The target is a DUF6916 domain-containing protein from Pseudomonas.

Target sequence: MTIESLLPLVGSCFVSQTSHGSMPLYLYSVEALDRRGLPEHFAAPLSLIFSGSTQQMMSQDNYLLEHAEIGSLKLFLVPVVAPGTAPRDSAHYYQALLS

Starting minibinder: MSEEERERKVRRLFEIVEEMEENPEEFPDVDIEKLQKKLLFYLFSGGFIPVGPDPERGAIAINRIMNEDLSDEEIREIFREYLN

Predicted starting complex, target first:
Amino acid sequence: MTIESLLPLVGSCFVSQTSHGSMPLYLYSVEALDRRGLPEHFAAPLSLIFSGSTQQMMSQDNYLLEHAEIGSLKLFLVPVVAPGTAPRDSAHYYQALLS
Amino acid sequence: MSEEERERKVRRLFEIVEEMEENPEEFPDVDIEKLQKKLLFYLFSGGFIPVGPDPERGAIAINRIMNEDLSDEEIREIFREYLN
Repeated sequence: MTIESLLPLVGSCFVSQTSHGSMPLYLYSVEALDRRGLPEHFAAPLSLIFSGSTQQMMSQDNYLLEHAEIGSLKLFLVPVVAPGTAPRDSAHYYQALLS
Repeated sequence: MSEEERERKVRRLFEIVEEMEENPEEFPDVDIEKLQKKLLFYLFSGGFIPVGPDPERGAIAINRIMNEDLSDEEIREIFREYLN
């Protein structure tokens, strides 16, 4: 996937499948990162930040996400400190790195 | 460490993982796909700070690898024990 294909999806819902049920996640931001030694056969790294409910914290793991426009994808999600631009205590945040 | 030294070590780490992927029968106890994703995350977070019970374990393991002069076998053992 490319940054051009993901940027229009900011704000849209990706439904995460967890052992405790499905949980909606909203794509908060997409950013391309410097390669910094990443081997050339990897795509340039993309950082995706998702927001989710404060009712539950998703642990670091692989999740199957469903999206109405792009279908199914498997993402490794890591809980992260809320972005500086985010309202305080509004959501739990997660990062996926695509390469 | 210089940025050039960091870049060389990053390349080496991904090469080690790729060699493991080429010989998966030698590493039956390792989820190599997940290992690569953790390696990618802990090296390329873009300034985001992980929270929760497991990210500290991964960050410590990667910090050790980046700051110590380890052999490929020592690195694979750290991968098995701390990133698996």

Every structure and binding outcome here comes from computation, and none was measured.

## Round 1: Position 40

L40->A, in the binder's second helix, decreased predicted affinity. The leucine had rested against the target's L38, L97 and S99, whereas alanine only grazed L97. The smaller side chain probably left this largely hydrophobic patch underfilled. The starting design remained the baseline.

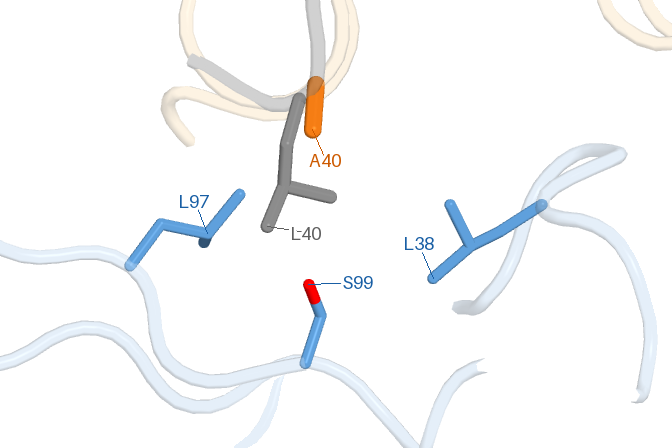
L40->A beside target L38, L97 and S99, with the old side chain in gray, the new one in orange and target residues in blue. Throughout, dashed lines are the polar contacts of just the one model drawn; the text follows the consensus of the predictions, so the two can differ.

## Round 2: Position 18

With E18->K, in the first helix, predicted affinity held steady. Glutamate had hydrogen-bonded to the target's H41, and lysine found no lasting partner. That bond appears to be worth little, and the edit was not kept.

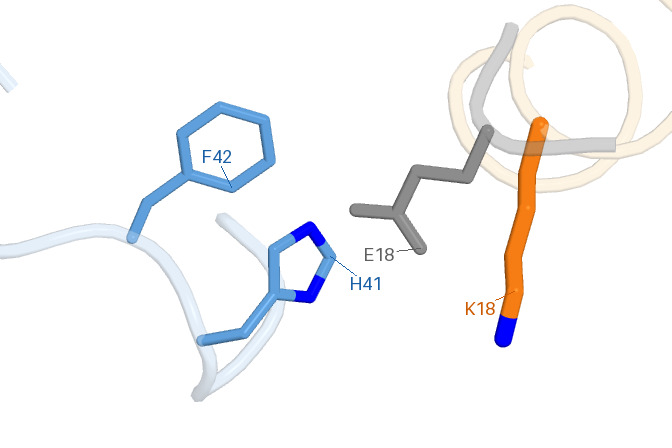
E18->K near target H41 and F42.

## Round 3: Position 50

P50->Q increased predicted affinity. Proline, in the binder loop after the second helix, had only brushed the target's V78, P79 and V80. Glutamine lay against V78 and hydrogen-bonded to target Q95. Its longer reach and polar tip plausibly suit a surface that mixes hydrophobic and polar groups, though removing proline also frees the backbone. This became the baseline.

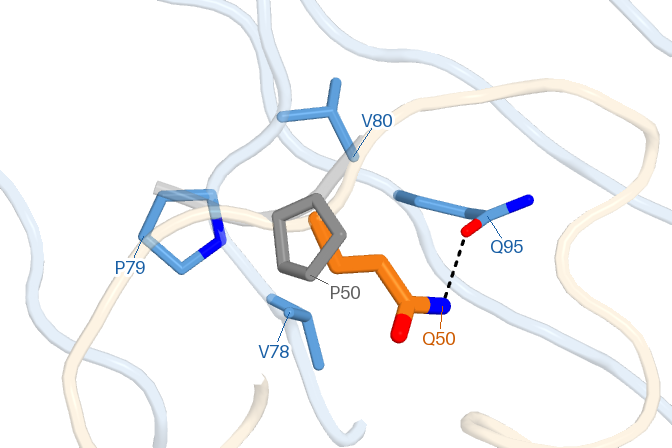
P50->Q with target V78, P79, V80 and Q95.

## Round 4: Positions 49 and 50

I49->A + Q50->N left predicted affinity about the same. The binder's I49 lost its packing and backbone hydrogen bond with target V81, but binder F48 took over the bond. N50 traded glutamine's contacts for a backbone bond to target P79. The loop seems able to rearrange and compensate, since backbone pairing needs no particular side chain. Neither edit was kept.

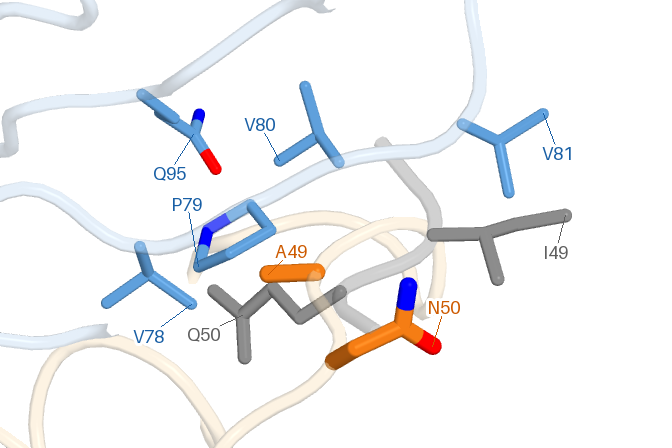
I49->A + Q50->N along target V78, P79, V80, V81 and Q95.

## Round 5: Positions 38 and 42

Predicted affinity barely moved with K38->I + Y42->L, both in the second helix. Isoleucine leaned on the target's F76 as lysine had, suggesting that either can supply the nonpolar surface this ring favors. Leucine could not make tyrosine's hydrogen bond to target Q60, at no evident net cost. The baseline stayed.

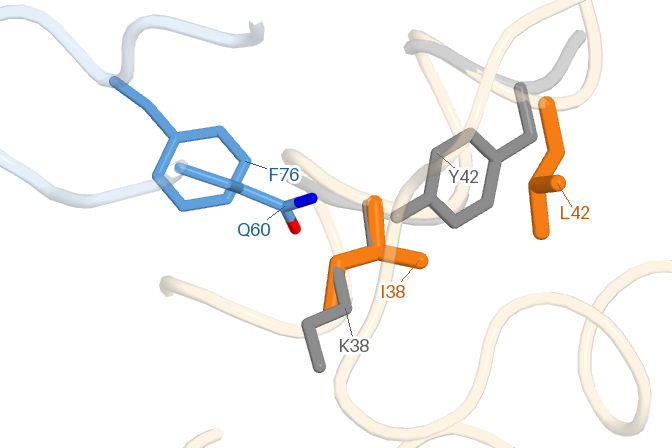
K38->I + Y42->L near target Q60 and F76.

## Round 6: Position 48

The loop edit F48->R made no real difference to predicted affinity. Phenylalanine had touched the target's I49, V80 and P83, while arginine lay against its I49 and Q95. Arginine's long stem may substitute for some of the ring's packing. The edit was set aside.

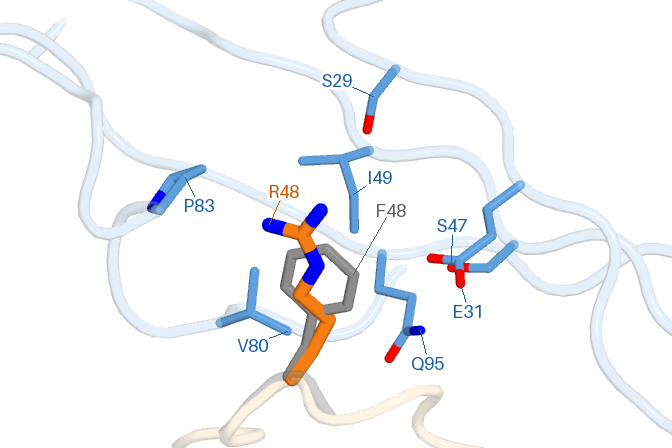
F48->R among target residues including I49, V80, P83 and Q95.

## Round 7: Positions 7 and 50

E7->W + Q50->W decreased predicted affinity sharply and was discarded. W7, in the first helix, still met the target's R36 and G37, but the binder's E3 and R6 lost their hold on R36. W50 sat against target P79, giving up the V78 contact and the bond to Q95. Either bulky ring could have disturbed the fit.

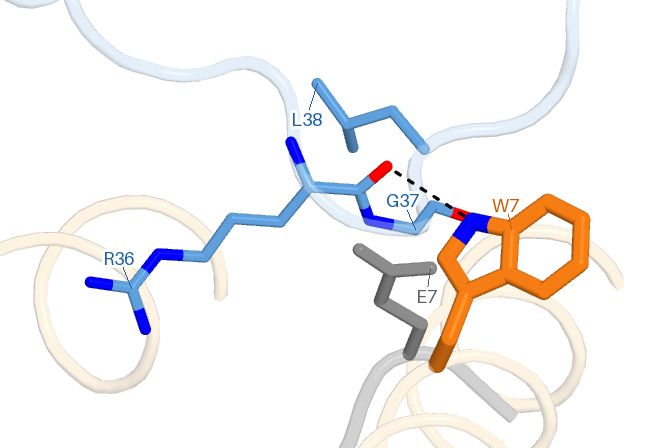
E7->W beside target R36, G37 and L38.

## Round 8: Positions 11 and 55

After R11->M + P55->N, predicted affinity was essentially unchanged. Methionine, like arginine, only skimmed the target's G37 and P39. Asparagine, in the third helix, gained a hydrogen bond to target Q60, but binder S45 lost its bond to target Q95. Gains and losses may have canceled, and the baseline held.

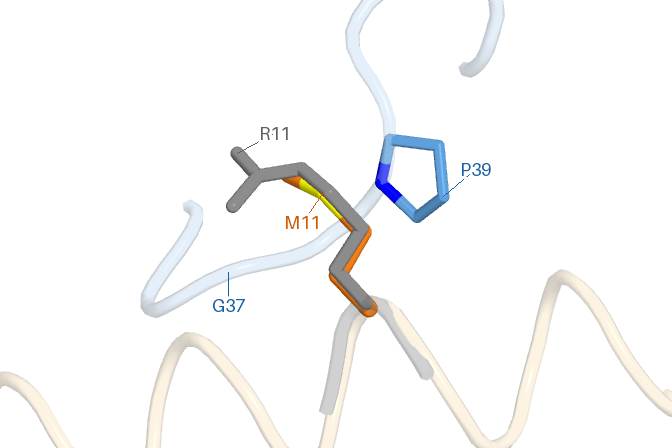
R11->M near target G37 and P39.

## Round 9: Positions 3, 6 and 42

E3->K + R6->H + Y42->D lowered predicted affinity. Lysine removed a salt bridge to the target's R36, and histidine hardly reached that residue, whose backbone R6 had hydrogen-bonded. Aspartate lost the bond to target Q60, though a similar loss was tolerated in round 5. The weakened grip on R36 is a plausible cause, but no edit was isolated and none was kept.

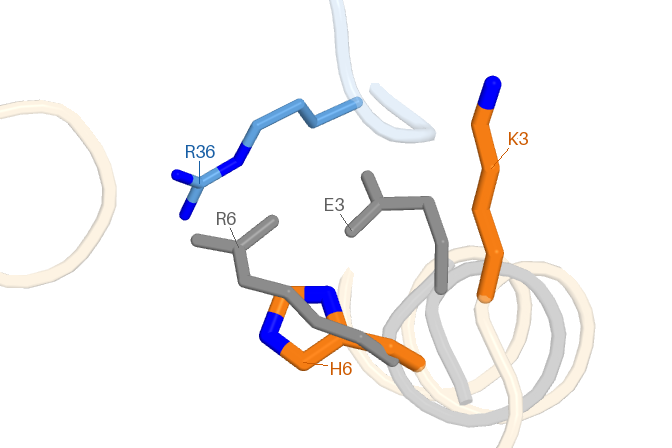
E3->K + R6->H around target R36.

## Round 10: Positions 18 and 54

E18->T + D54->S gave about the same predicted affinity as the baseline. Threonine's hydroxyl group suited the target's H41, and the hydrogen bond there survived. Serine, in the third helix, lost aspartate's bond and packing with target Q60, which apparently mattered little. The pair was not carried forward.

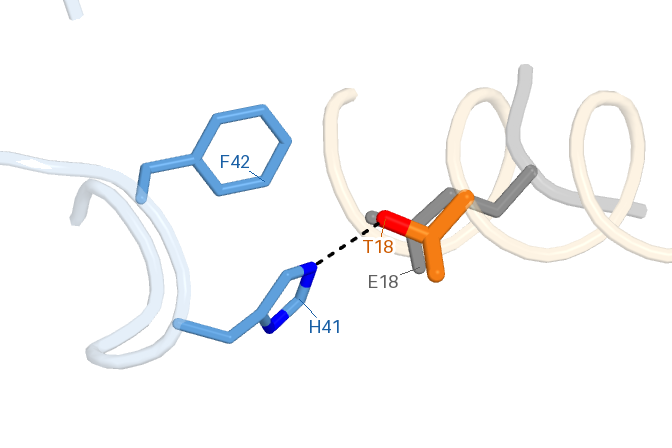
E18->T next to target H41 and F42.

## Round 11: Position 6

R6->W left predicted affinity level. Tryptophan still lay against the target's R36, dropping both a hydrogen bond to its backbone and a close approach between positive charges. Those effects may have offset each other. The baseline kept arginine.

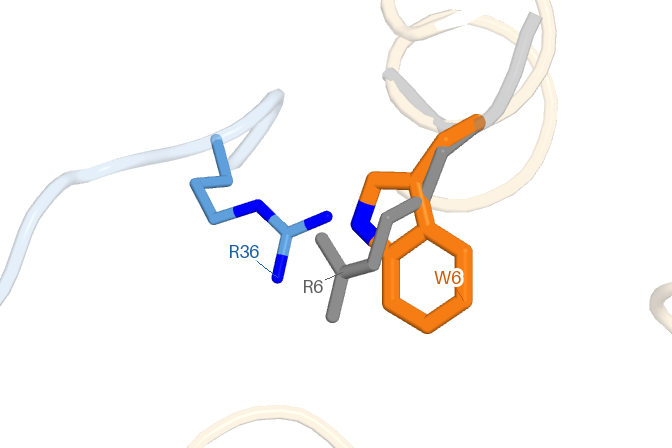
R6->W against target R36.

## Round 12: Position 51

Predicted affinity decreased with V51->L. Valine had nestled against the target's P79, V80 and V81, pairing its backbone with P79. Leucine sat by target Q60 and V78 instead. Valine's compact, branched shape favors an extended backbone, so the longer leucine may have pulled this loop out of position. It was dropped.

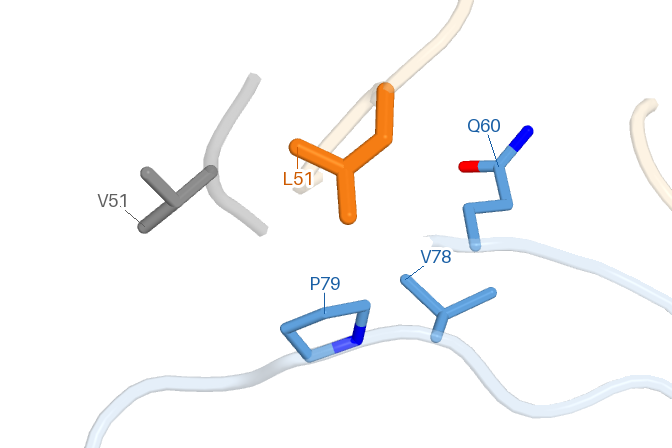
V51->L near target Q60, V78 and P79, with the old binder laid onto the new pose.

## Round 13: Positions 14, 36 and 40

F14->K + Q36->S + L40->E caused a large decrease in predicted affinity. F14 had covered the target's L38, P39 and F42, but lysine reached only F42, and S36 lost its own contact with that ring. E40 retained just target L97. Putting charges against this hydrophobic surface was probably costly, although only position 40 had been shown to matter on its own. The baseline stood.

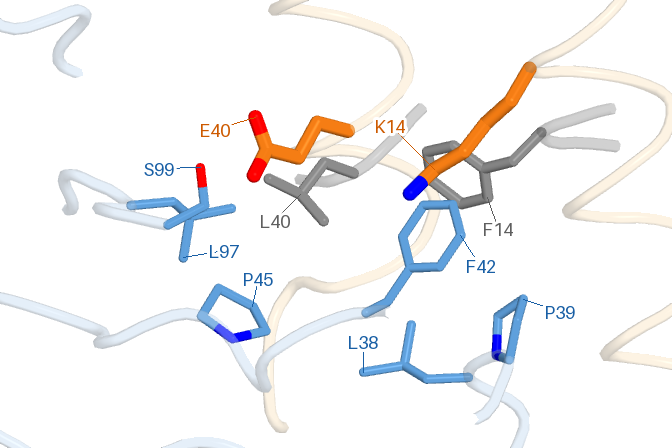
F14->K + L40->E facing target L38, P39, F42, L97 and S99.

## Round 14: Position 18

E18->L produced no clear change in predicted affinity and was not kept. Leucine replaced the hydrogen bond to the target's H41 with packing against H41 and F42. With acidic, basic, polar and hydrophobic residues all faring alike, this position seems to contribute little.

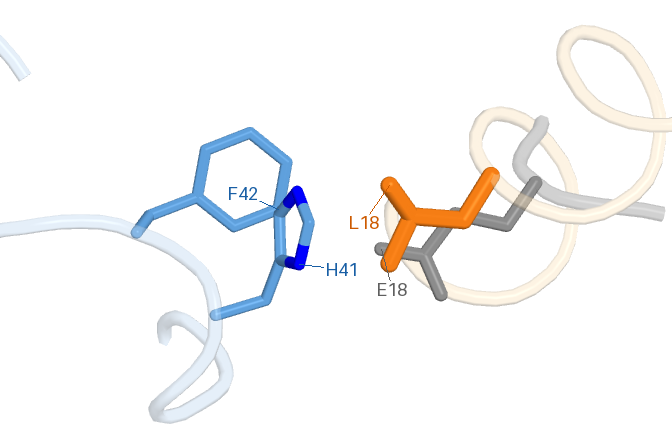
E18->L beside target H41 and F42.

## Round 15: Positions 7 and 37

With E7->Y + K37->H, predicted affinity fell steeply, and both edits were discarded. Tyrosine kept glutamate's contacts with the target's R36 and G37. Histidine, in the second helix, stayed on target F76 but lost lysine's hydrogen bond to N62. That bond also vanished harmlessly in round 5, so the contacts do not readily explain the drop. An aromatic residue at position 7 is a suspect, as in round 7, but it was never tried alone.

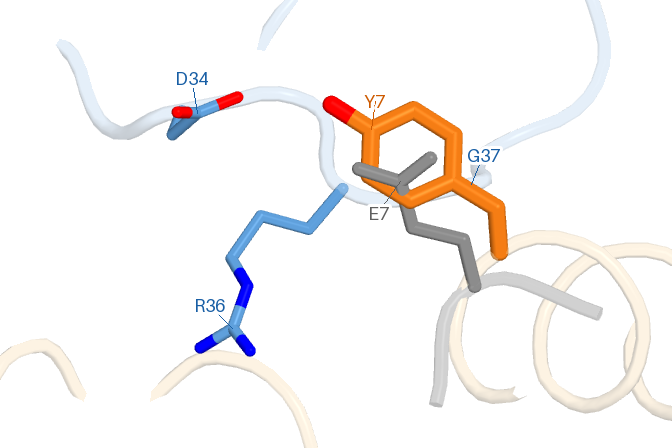
E7->Y near target D34, R36 and G37.

## Round 16: Positions 44, 48 and 55

F44->I + F48->R + P55->Q raised predicted affinity. At the end of the second helix, I44 touched the target's R36 and P45, where phenylalanine had touched R35, L38 and P45. R48 packed against target V81 and took over the backbone bond from binder I49. Q55 hydrogen-bonded to target Q60, which proline had only grazed. F48->R alone had been neutral, so the gain probably needed at least one of the other edits. All three entered the baseline.

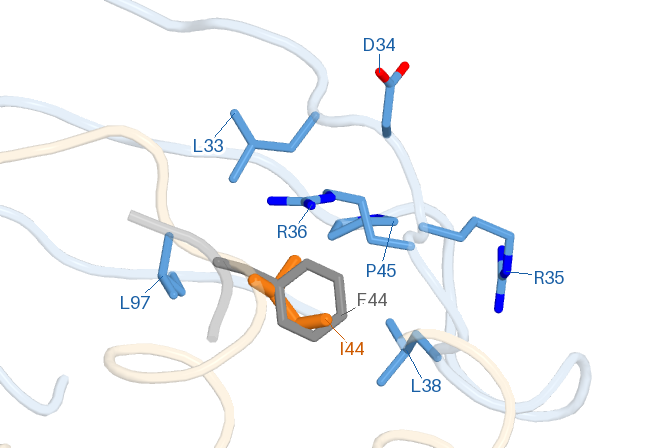
F44->I among target residues including R35, R36, L38 and P45.

## Round 17: Position 6

R6->W, applied to the updated baseline, decreased predicted affinity. Tryptophan stayed against the target's R36 and even bonded to its backbone, so local contacts do not account for the result. Farther away, binder R48 lost hold of target V81, and binder Q50 of target P79. The edit had been neutral in round 11, so its effect seems to depend on the rest of the design. Arginine stayed.

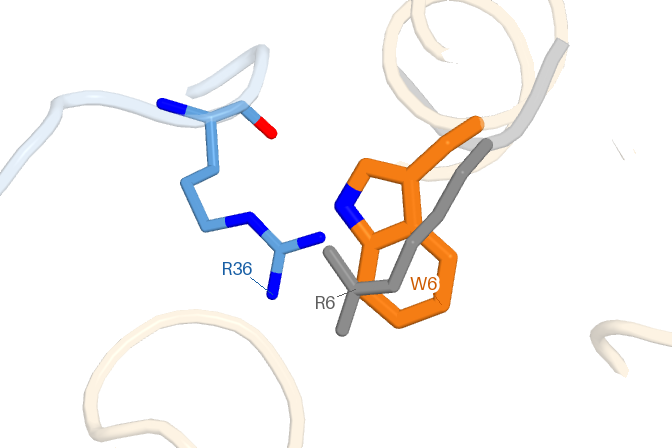
R6->W alongside target R36.

## Round 18: Positions 41 and 58

Predicted affinity increased with F41->L + G58->E. Leucine, in the second helix, kept phenylalanine's contacts with the target's V78 and Q95 but gave up F76, A96 and L97. Meanwhile, binder I44 gained contacts with target L33 and L38. E58, in the third helix, hydrogen-bonded to target Q60, where glycine had offered nothing. A closer-seated helix, the new bond or both could explain the gain, and both edits were kept.

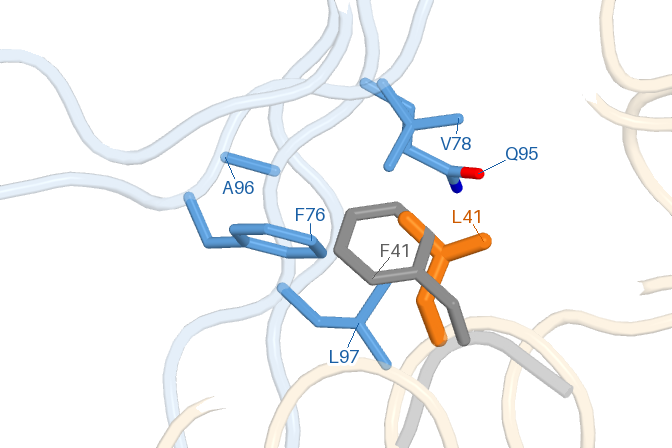
F41->L with target F76, V78, Q95, A96 and L97.

## What this target wants

The best design came from round 18 and carried F41->L + F44->I + F48->R + P50->Q + P55->Q + G58->E. Its predicted affinity was far higher than at the start, and its interface was modelled with confidence.

Final sequence: MSEEERERKVRRLFEIVEEMEENPEEFPDVDIEKLQKKLLLYLISGGRIQVGPDQEREAIAINRIMNEDLSDEEIREIFREYLN

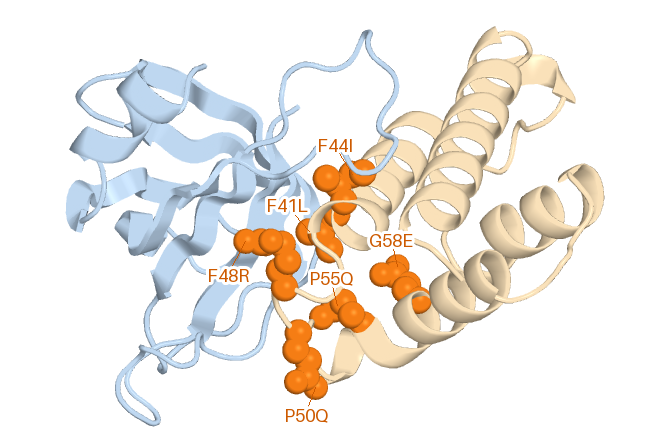
The final complex, with the target in pale blue, the binder in pale orange and side chains that differ from the start as orange spheres.

The predictions favor a hydrophobic center on the binder's second helix. L40 should be large enough to cover target L38, L97 and S99, while the aliphatic L41 and I44 served well against target V78 and the L33/L38/P45 patch, respectively. From the first helix, F14 extends this cover over target L38, P39 and F42.

In the binder's loop, the predictions favor glutamine over proline at 50 and valine over leucine at 51. This loop pairs with the target's backbone, in the final model through Q50 to target V81 and G52 to target P79. Polar partners surround the center: binder E3 with target R36, K37 with target N62, R48 with target E31 and E58 with target Q60, though none of these bonds was shown to be decisive alone. Position 18 accepts varied chemistry.

The predictions argue against shrinking L40 or placing tryptophan at 6. On the weaker evidence of combined edits, they also discourage charges at 14 and 40, loosening the first helix's hold on target R36, and large aromatic side chains at 7 and 50.